# Substitutions in a nanobody against a Paraburkholderia carrier domain-containing protein

Our target is a carrier domain-containing protein from Paraburkholderia: MTDFAVSIPVFTEQKGKRHTMRERIIKIIWSAIDRENDLRDTPIDVSAGEDTQLYGLNGQVDSLGLVSLVVEVESEIERKLGASVTLVSDRAMSARRSPFATIASLADYALSLTSEVTGV

Our starting nanobody, numbered sequentially along its chain, is: QVQLVESGGGLVQAGGSLRLSCAASGYTSSILVMGWYRQAPGKERELVAGILTKRSFTYYADSVKGRFTISRDNAKNTVYLQMNSLKPEDTAVYYCAAYSYSGTLSLYWGQGTQVTVSS

Backbone model:
């Protein structure tokens, strides 16, 4: 009797499509990168998707570009998700274990802090 | 629309000090980051120091850590760069920059102020 392995979550027909918090944060990050690229002489190459290198040894942005991008992400998380998070700190800016190394690590870092503030 | 006006540059002997000022005017409430860049002849413009406008966070290029200090007077929308122990290699045009965001990202530059450090 293995048939209850498939249950319809339902409700998507009535409610439409939902986005996870991580997906919402990724969209915020993508939008911030697009805005930064409008101002950059050399755009951030995002062809690697979430593996896109941002900051650190193989990164595409210097400290100013990173701080601008991340503060913009903080602002959009507050505006769109209602969470007041602080991503930029001396510890976070460390190149060796920087959560800013890739889009993926930035998204996971932002997700962890956003979840901490919202209690989920 | 933001205007940035730098002042305080000049000629100084090595080991000396200068204080640069950058006054922001216009629509300043959306400025999130202000900072200083410099460009020496034949070199690319490089970051010197930056400061967040909404909280206590500053950052510096390695070449100036311990010698330069960035600060902000919130009431005047002005940032300062205190430059101590100046060296000839600090000679450059120093530019103020501001990032503004309120749904649209804008980057503003001042016109620059010359700093010349003689040996």
């Amino acid at each position: 009797m293995t048939d209850f392995a498939v249950s319809i979550p339902v409700f998507t027909e009535q409610k439409g499509k939902r986005h996870t918090m991580r997906e919402r944060i990724i969209k915020i990050i993508w939008s911030a990168i697009d805005r930064e690229n409008d101002l950059r002489d050399t755009p951030i190459d995002v062809s690697a998707g979430e593996d896109t290198q941002l900051y650190g040894l193989n990164g595409q942005v210097d400290s100013l570009g990173l701080v601008s991008l991340v503060v913009e992400v903080e602002s959009e998380i507050e505006r769109k998700l209602g969470a007041s998070v602080t991503l930029v700190s001396d510890r976070a800016m460390s190149a060796r274990r920087s959560p800013f190394a890739t889009i993926a690590s930035l998204a996971d870092y932002a997700l962890s802090l956003t979840s901490e503030v919202t209690g989920v | 629309q933001v205007q940035l006006v730098e002042s305080g540059g000049g000629l100084v002997q090595a080991g000396g000090s200068l204080r640069l000022s950058c006054a922001a005017s216009g629509y300043t409430s959306s400025i999130l980051v202000m900072g200083w860049y410099r460009q020496a002849p034949g070199k690319e413009r490089e970051l010197v120091a930056g400061i967040l406008t909404k909280r206590s966070f500053t950052y510096y290029a390695d070449s100036v850590k311990g010698r330069f200090t960035i600060s902000r007077d919130n009431a005047k929308n002005t940032v300062y760069l205190q430059m101590n122990s100046l060296k000839p290699e600090d000679t450059a045009v120093y530019y103020c920059a501001a990032y503004s965001y309120s749904g649209t990202l804008s980057l503003y530059w001042g016109q620059g102020t010359q700093v010349t450090v003689s040996s």

Every structure and binding outcome here is computed, not measured.

## F57G

We begin in the binder's CDR2, where F57 rests on target V88, S89 and D90. The F57G mutant loses predicted affinity. It cannot be placed reliably, perhaps because glycine leaves that patch uncovered.

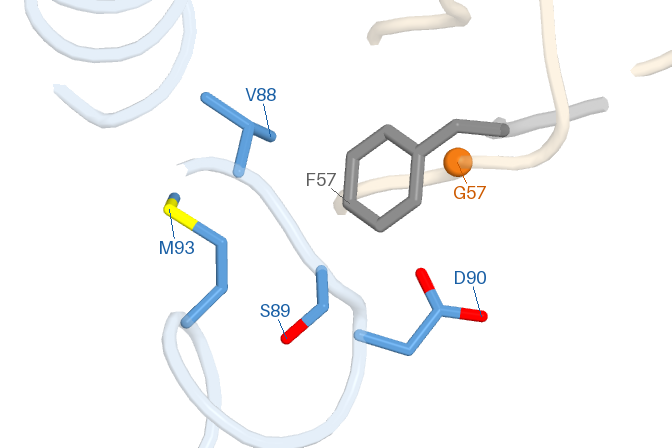
F57G near target V88, S89, D90 and M93, with the old side chain gray, the new residue orange and the target blue. The close-ups each come from a single predicted structure, whose polar contacts are dashed; a bond that most other predictions lack is treated as absent in the text.

## R55W+F57H+L107Y

Binder R55 forms a salt bridge with target E74, F57 covers target V88 to D90, and L107 grazes target L39. These substitutions are predicted to impair binding severely. With no trustworthy pose, we cannot divide the blame.

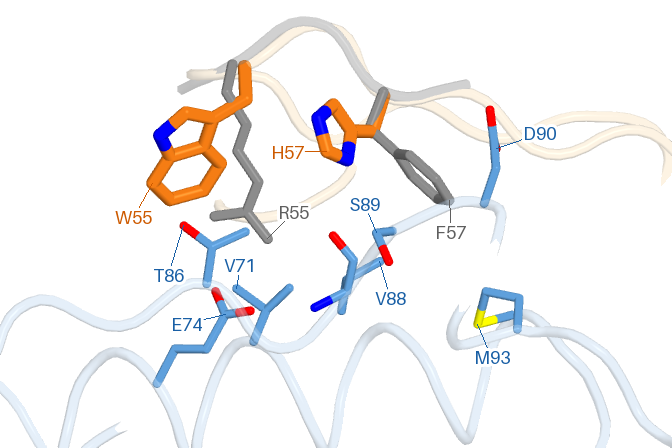
R55W and F57H, overlaid on the earlier pose, near target E74, V88 and D90.

## F57N+Y59I+Y99F

Besides F57, this changes binder Y59, against target S63, L64 and V67, and Y99, against target L64 and S68. The mutant is predicted to fall far below our working design, still the starting sequence. Its pose is uncertain; losing two aromatic rings may cost too much packing.

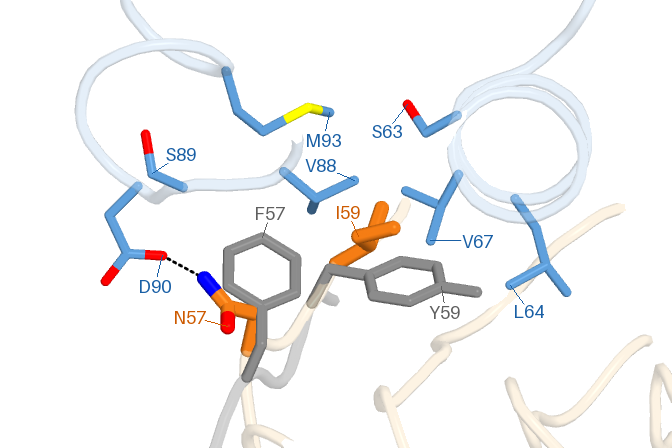
F57N and Y59I near target L64, V67, V88 and D90.

## R55Y

Now only binder R55, the partner of target E74, changes. The mutant loses much of its predicted affinity. No dependable pose emerges, so the salt bridge may matter in this setting.

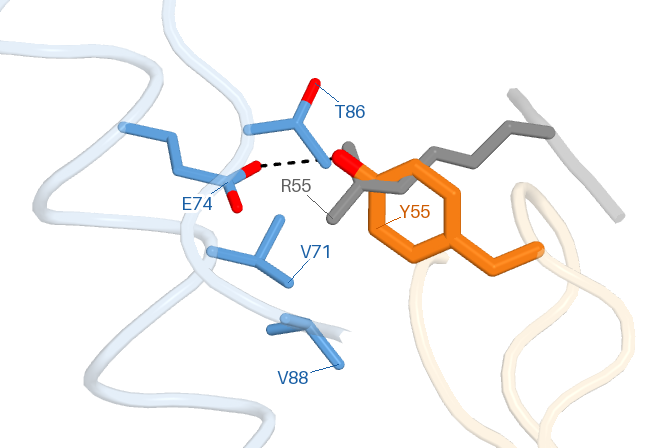
R55Y near target V71, E74 and T86.

## M34T

Binder M34, in CDR1, has no steady contact with the target. M34T is predicted to improve binding, and it enters the working design. Threonine only brushes target L64, but binder V33 gains contact with L64 and Y99 with target G65, while Y101 loses packing against target E76. The benefit looks indirect, perhaps a resettling of the loops.

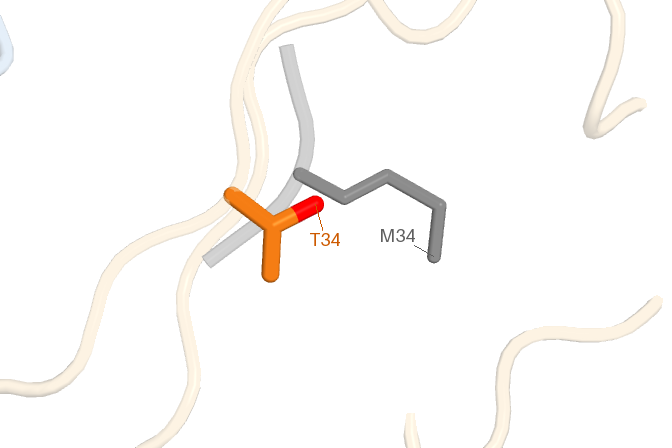
M34T, with no target residue close enough to draw.

## Y99P+S106Y+L107R

In CDR3, Y99 now hydrogen-bonds to target E36 and touches L39, L64, G65 and S68; binder S106 and L107 skim target L39. In the prediction, this mutant greatly underperforms the working design. Its placement is unreliable, but proline cannot offer tyrosine's hydrogen bond and may distort the loop.

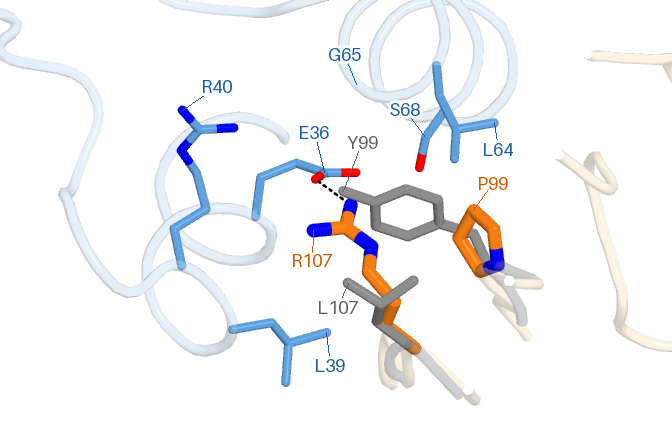
Y99P and L107R near target E36, L39 and S68.

## L52V+R55Y+Y101W

Binder L52 touches target V67 and V71, R55 pairs with target E74, and Y101 lies against target R35 and E72 while hydrogen-bonding to E76. The mutant loses predicted affinity. Valine misses V71, tyrosine trades the salt bridge for a hydrogen bond, and tryptophan drops the E76 bond. Any of these could contribute.

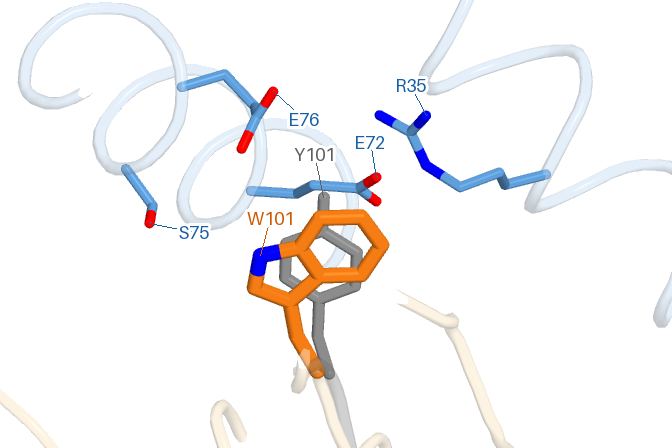
Y101W near target R35, E72 and E76.

## L32Y+V33T+Y101N

Binder L32 touches target V71, V33 meets target L64, V67 and S68, and Y101 bonds to target E76. Together these substitutions are expected to make little difference to binding, and we leave them behind. Asparagine has no steady contact and threonine keeps only L64, but the new tyrosine hydrogen-bonds to S68, which may compensate.

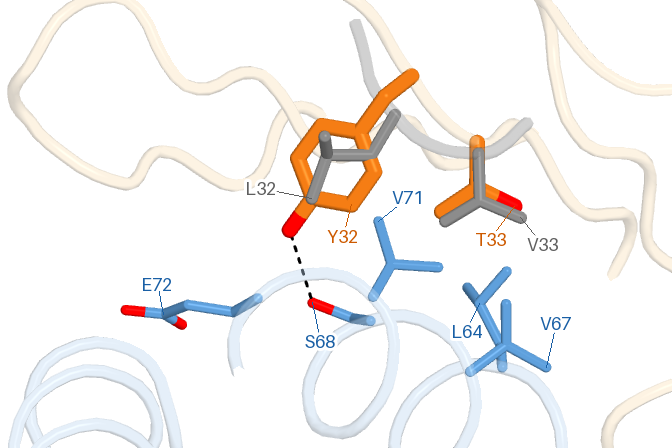
V33T and L32Y near target L64, S68 and V71.

## V33P

Here binder V33, against target L64, V67 and S68, changes alone. The mutant is expected to underperform the working design. Proline keeps those contacts, yet binder L32 loses target V71, and Y101 loses target R35 and its bond to E76. The constrained backbone may displace its neighbors.

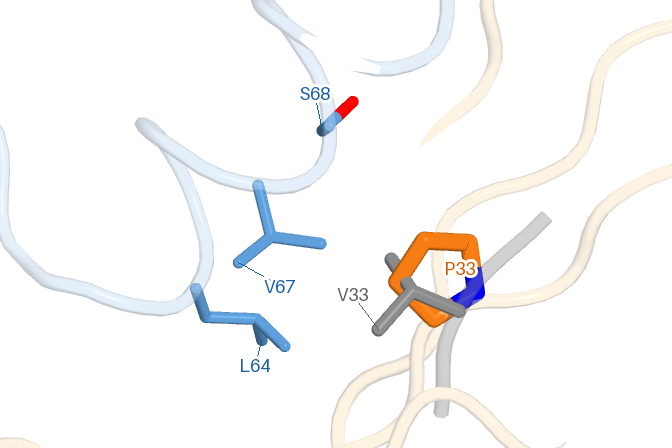
V33P near target L64, V67 and S68.

## R55F+Y99H+Y101K

Binder R55, Y99 and Y101 make polar links to target E74, E36 and E76, respectively. Predicted affinity drops sharply. Phenylalanine moves to target V88 and S89, histidine bonds to S68, and lysine pairs with E72. Apparently these cannot replace the original links and the packing lost nearby.

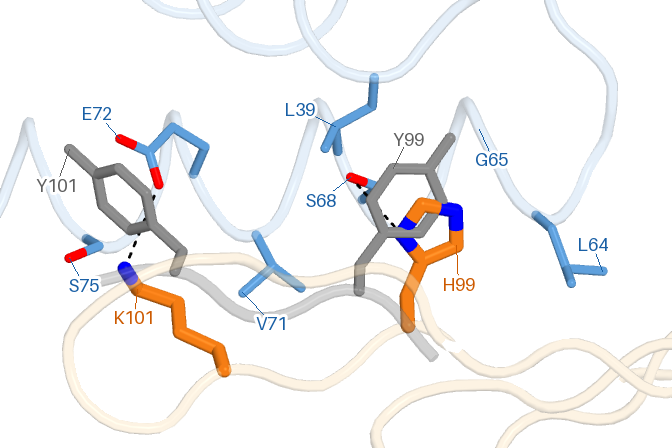
Y99H and Y101K near target L64, S68 and E72.

## V33F+Y59Q+Y101H

Binder V33 and Y59 both touch target L64 and V67, with Y59 also bonding to the L64 backbone; binder Y101 bonds to target E76. This combination is computed to weaken binding greatly. Without a reliable pose, crowding by phenylalanine is only a guess.

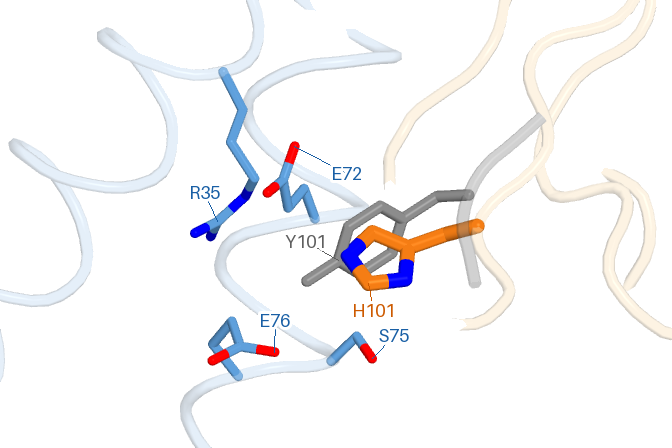
Y101H near target R35, E72 and E76.

## V33I+T34M+R55G

Binder V33 and, more loosely, T34 adjoin target L64, while R55 pairs with target E74. The mutant is predicted to trail the working design. Isoleucine keeps target L64 and V67, but the salt bridge goes, as do neighboring contacts with target R35, V71 and D90. Undoing M34T plausibly contributes.

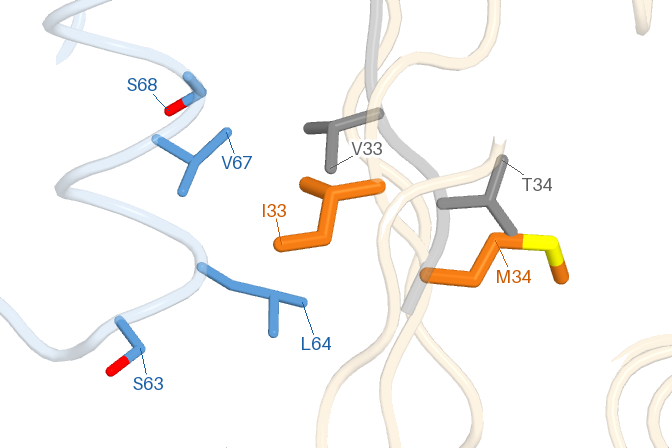
V33I and T34M near target L64 and V67.

## L105V

Binder L105, in CDR3, lies against target R35, E36, L39 and E72. The mutant suffers a large loss of predicted affinity. Valine retains only R35 and L39, and binder Y99 loses its bond to E36. A short, nonpolar branch seems poorly suited to this charged patch.

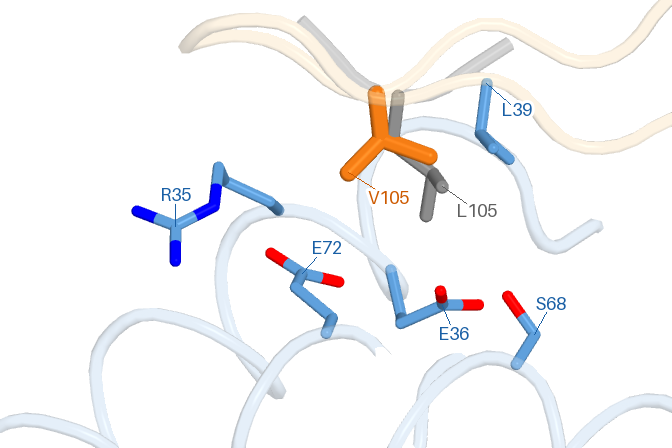
L105V near target R35, E36, L39 and E72.

## R55Y+A97W+Y101E

Binder R55 and Y101 engage target glutamates, and A97 lightly touches target L64. These substitutions are expected to impair binding badly, and no clear pose emerges. R55Y was already costly alone; tryptophan may add crowding, and glutamate may repel target E72 and E76.

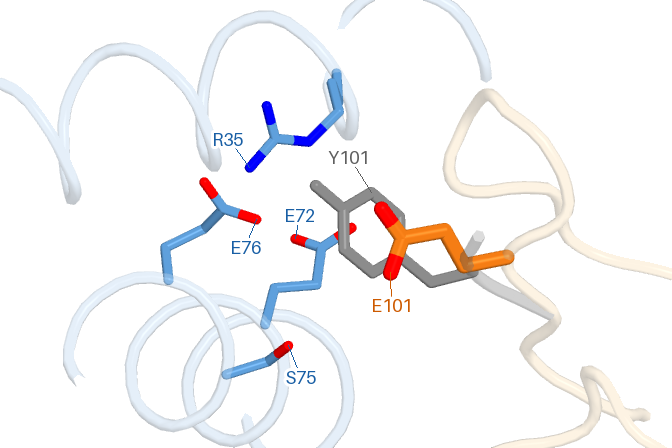
Y101E, overlaid on the earlier pose, near target R35, E72 and E76.

## L107Y

Binder L107 makes only glancing contact with target L39. The mutant is modelled as weaker than the working design. Tyrosine hydrogen-bonds to target S68, while binder Y99 gains bonds to target S68 and E72 but loses packing against E36 and L39. The extra hydrogen bonds seemingly fail to pay for that rearrangement.

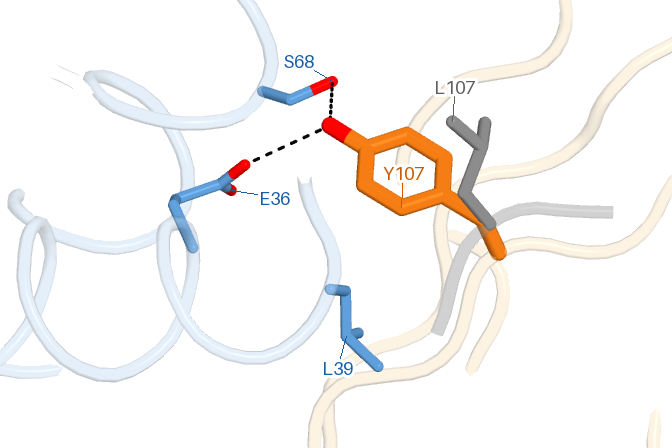
L107Y near target E36, L39 and S68.

## L105R

We return to binder L105, among target R35, E36, L39 and E72. The mutant gains substantially in predicted affinity and becomes the working design. Arginine forms salt bridges with both glutamates, hydrogen-bonds to target S68 and reaches L69. It likely satisfies polar groups that leucine could only cover.

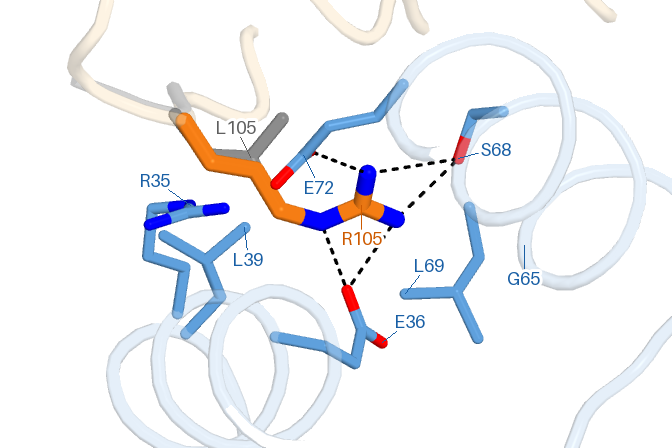
L105R near target E36, S68, L69 and E72.

## V33I+R55G+Y99R

Binder V33 now touches target L64 and S68, R55 pairs with target E74, and Y99 bonds to target E36. The combination is predicted to improve binding, and we carry it forward. Isoleucine contacts target S63, L64 and V67, glycine gives up E74, and arginine makes a salt bridge to E36 and a hydrogen bond to S68. It is tempting to credit Y99R, since the other two also appeared in a losing mutant, but the background differs and nothing isolates it.

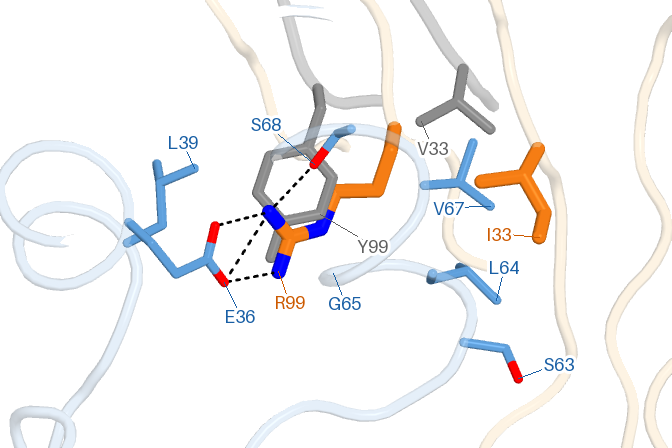
Y99R and V33I near target E36, L64, V67 and S68.

## R105S

Binder R105 bridges target E36 and E72 and bonds to the A32 backbone, close to the like charge of target R35. The mutant roughly keeps its predicted affinity, and the working design retains arginine. Serine hydrogen-bonds to target S68 and E72. So polar bonding here may matter more than charge or length, and serine may also escape repulsion from R35.

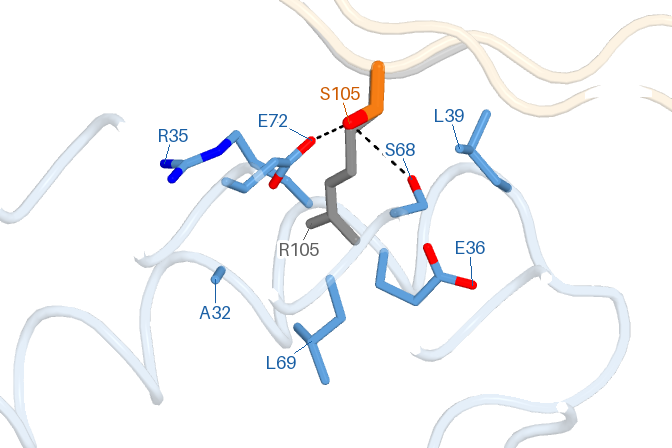
R105S near target R35, E36, S68 and E72.

## L32A+G35A+R99M

Binder L32 covers target V67, S68 and V71, binder G35 just reaches target L64, and R99 links target E36 and S68. These substitutions are predicted to damage binding severely. The pose is unresolved, though lost packing and a lost salt bridge are plausible causes.

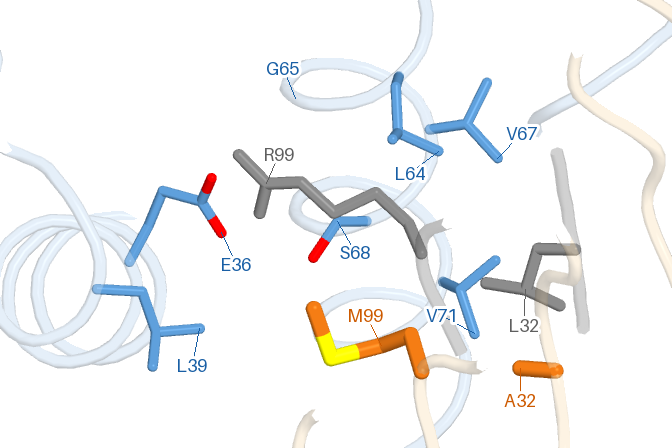
R99M and L32A near target E36, S68 and V71.

## V33I+M34T+R55G+Y99R+L105R

Our best design carries these substitutions and is predicted to bind far better than the start, with a confidently modelled interface.

Its sequence is: QVQLVESGGGLVQAGGSLRLSCAASGYTSSILITGWYRQAPGKERELVAGILTKGSFTYYADSVKGRFTISRDNAKNTVYLQMNSLKPEDTAVYYCAARSYSGTRSLYWGQGTQVTVSS

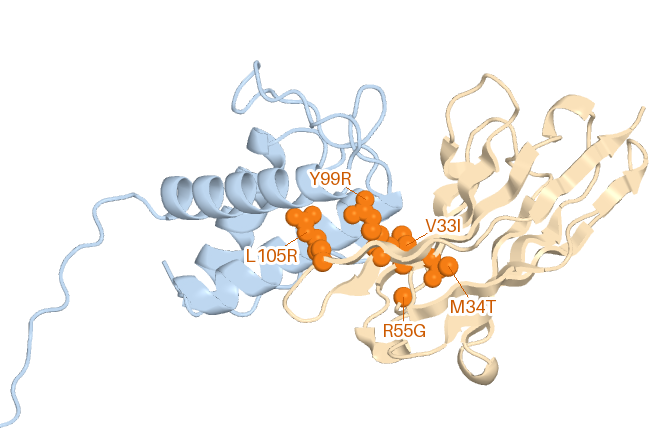
The final complex, with the target pale blue, the binder pale orange and side chains that differ from the start as orange spheres.

So what does this target want? The predictions favor hydrogen-bond donors in CDR3 facing target E36, S68 and E72. Arginine or serine serves at binder position 105, and the best design also has arginine at 99.

They also favor nonpolar cover over target L64, V67 and V71, supplied by binder L32, I33, L52 and Y101 and by framework Y37 and L47, with threonine preferred to methionine at 34. Binder F57 is worth keeping: it ends up against target M93 and, with binder S56, hydrogen-bonds to target D90.

They disfavor proline at binder position 33, glycine at 57, valine at 105 and tyrosine at 107. Every mutant with an aromatic residue at 55 also falls behind, although the best design does without the salt bridge there. An added contact is not enough by itself, so check what its neighbors give up.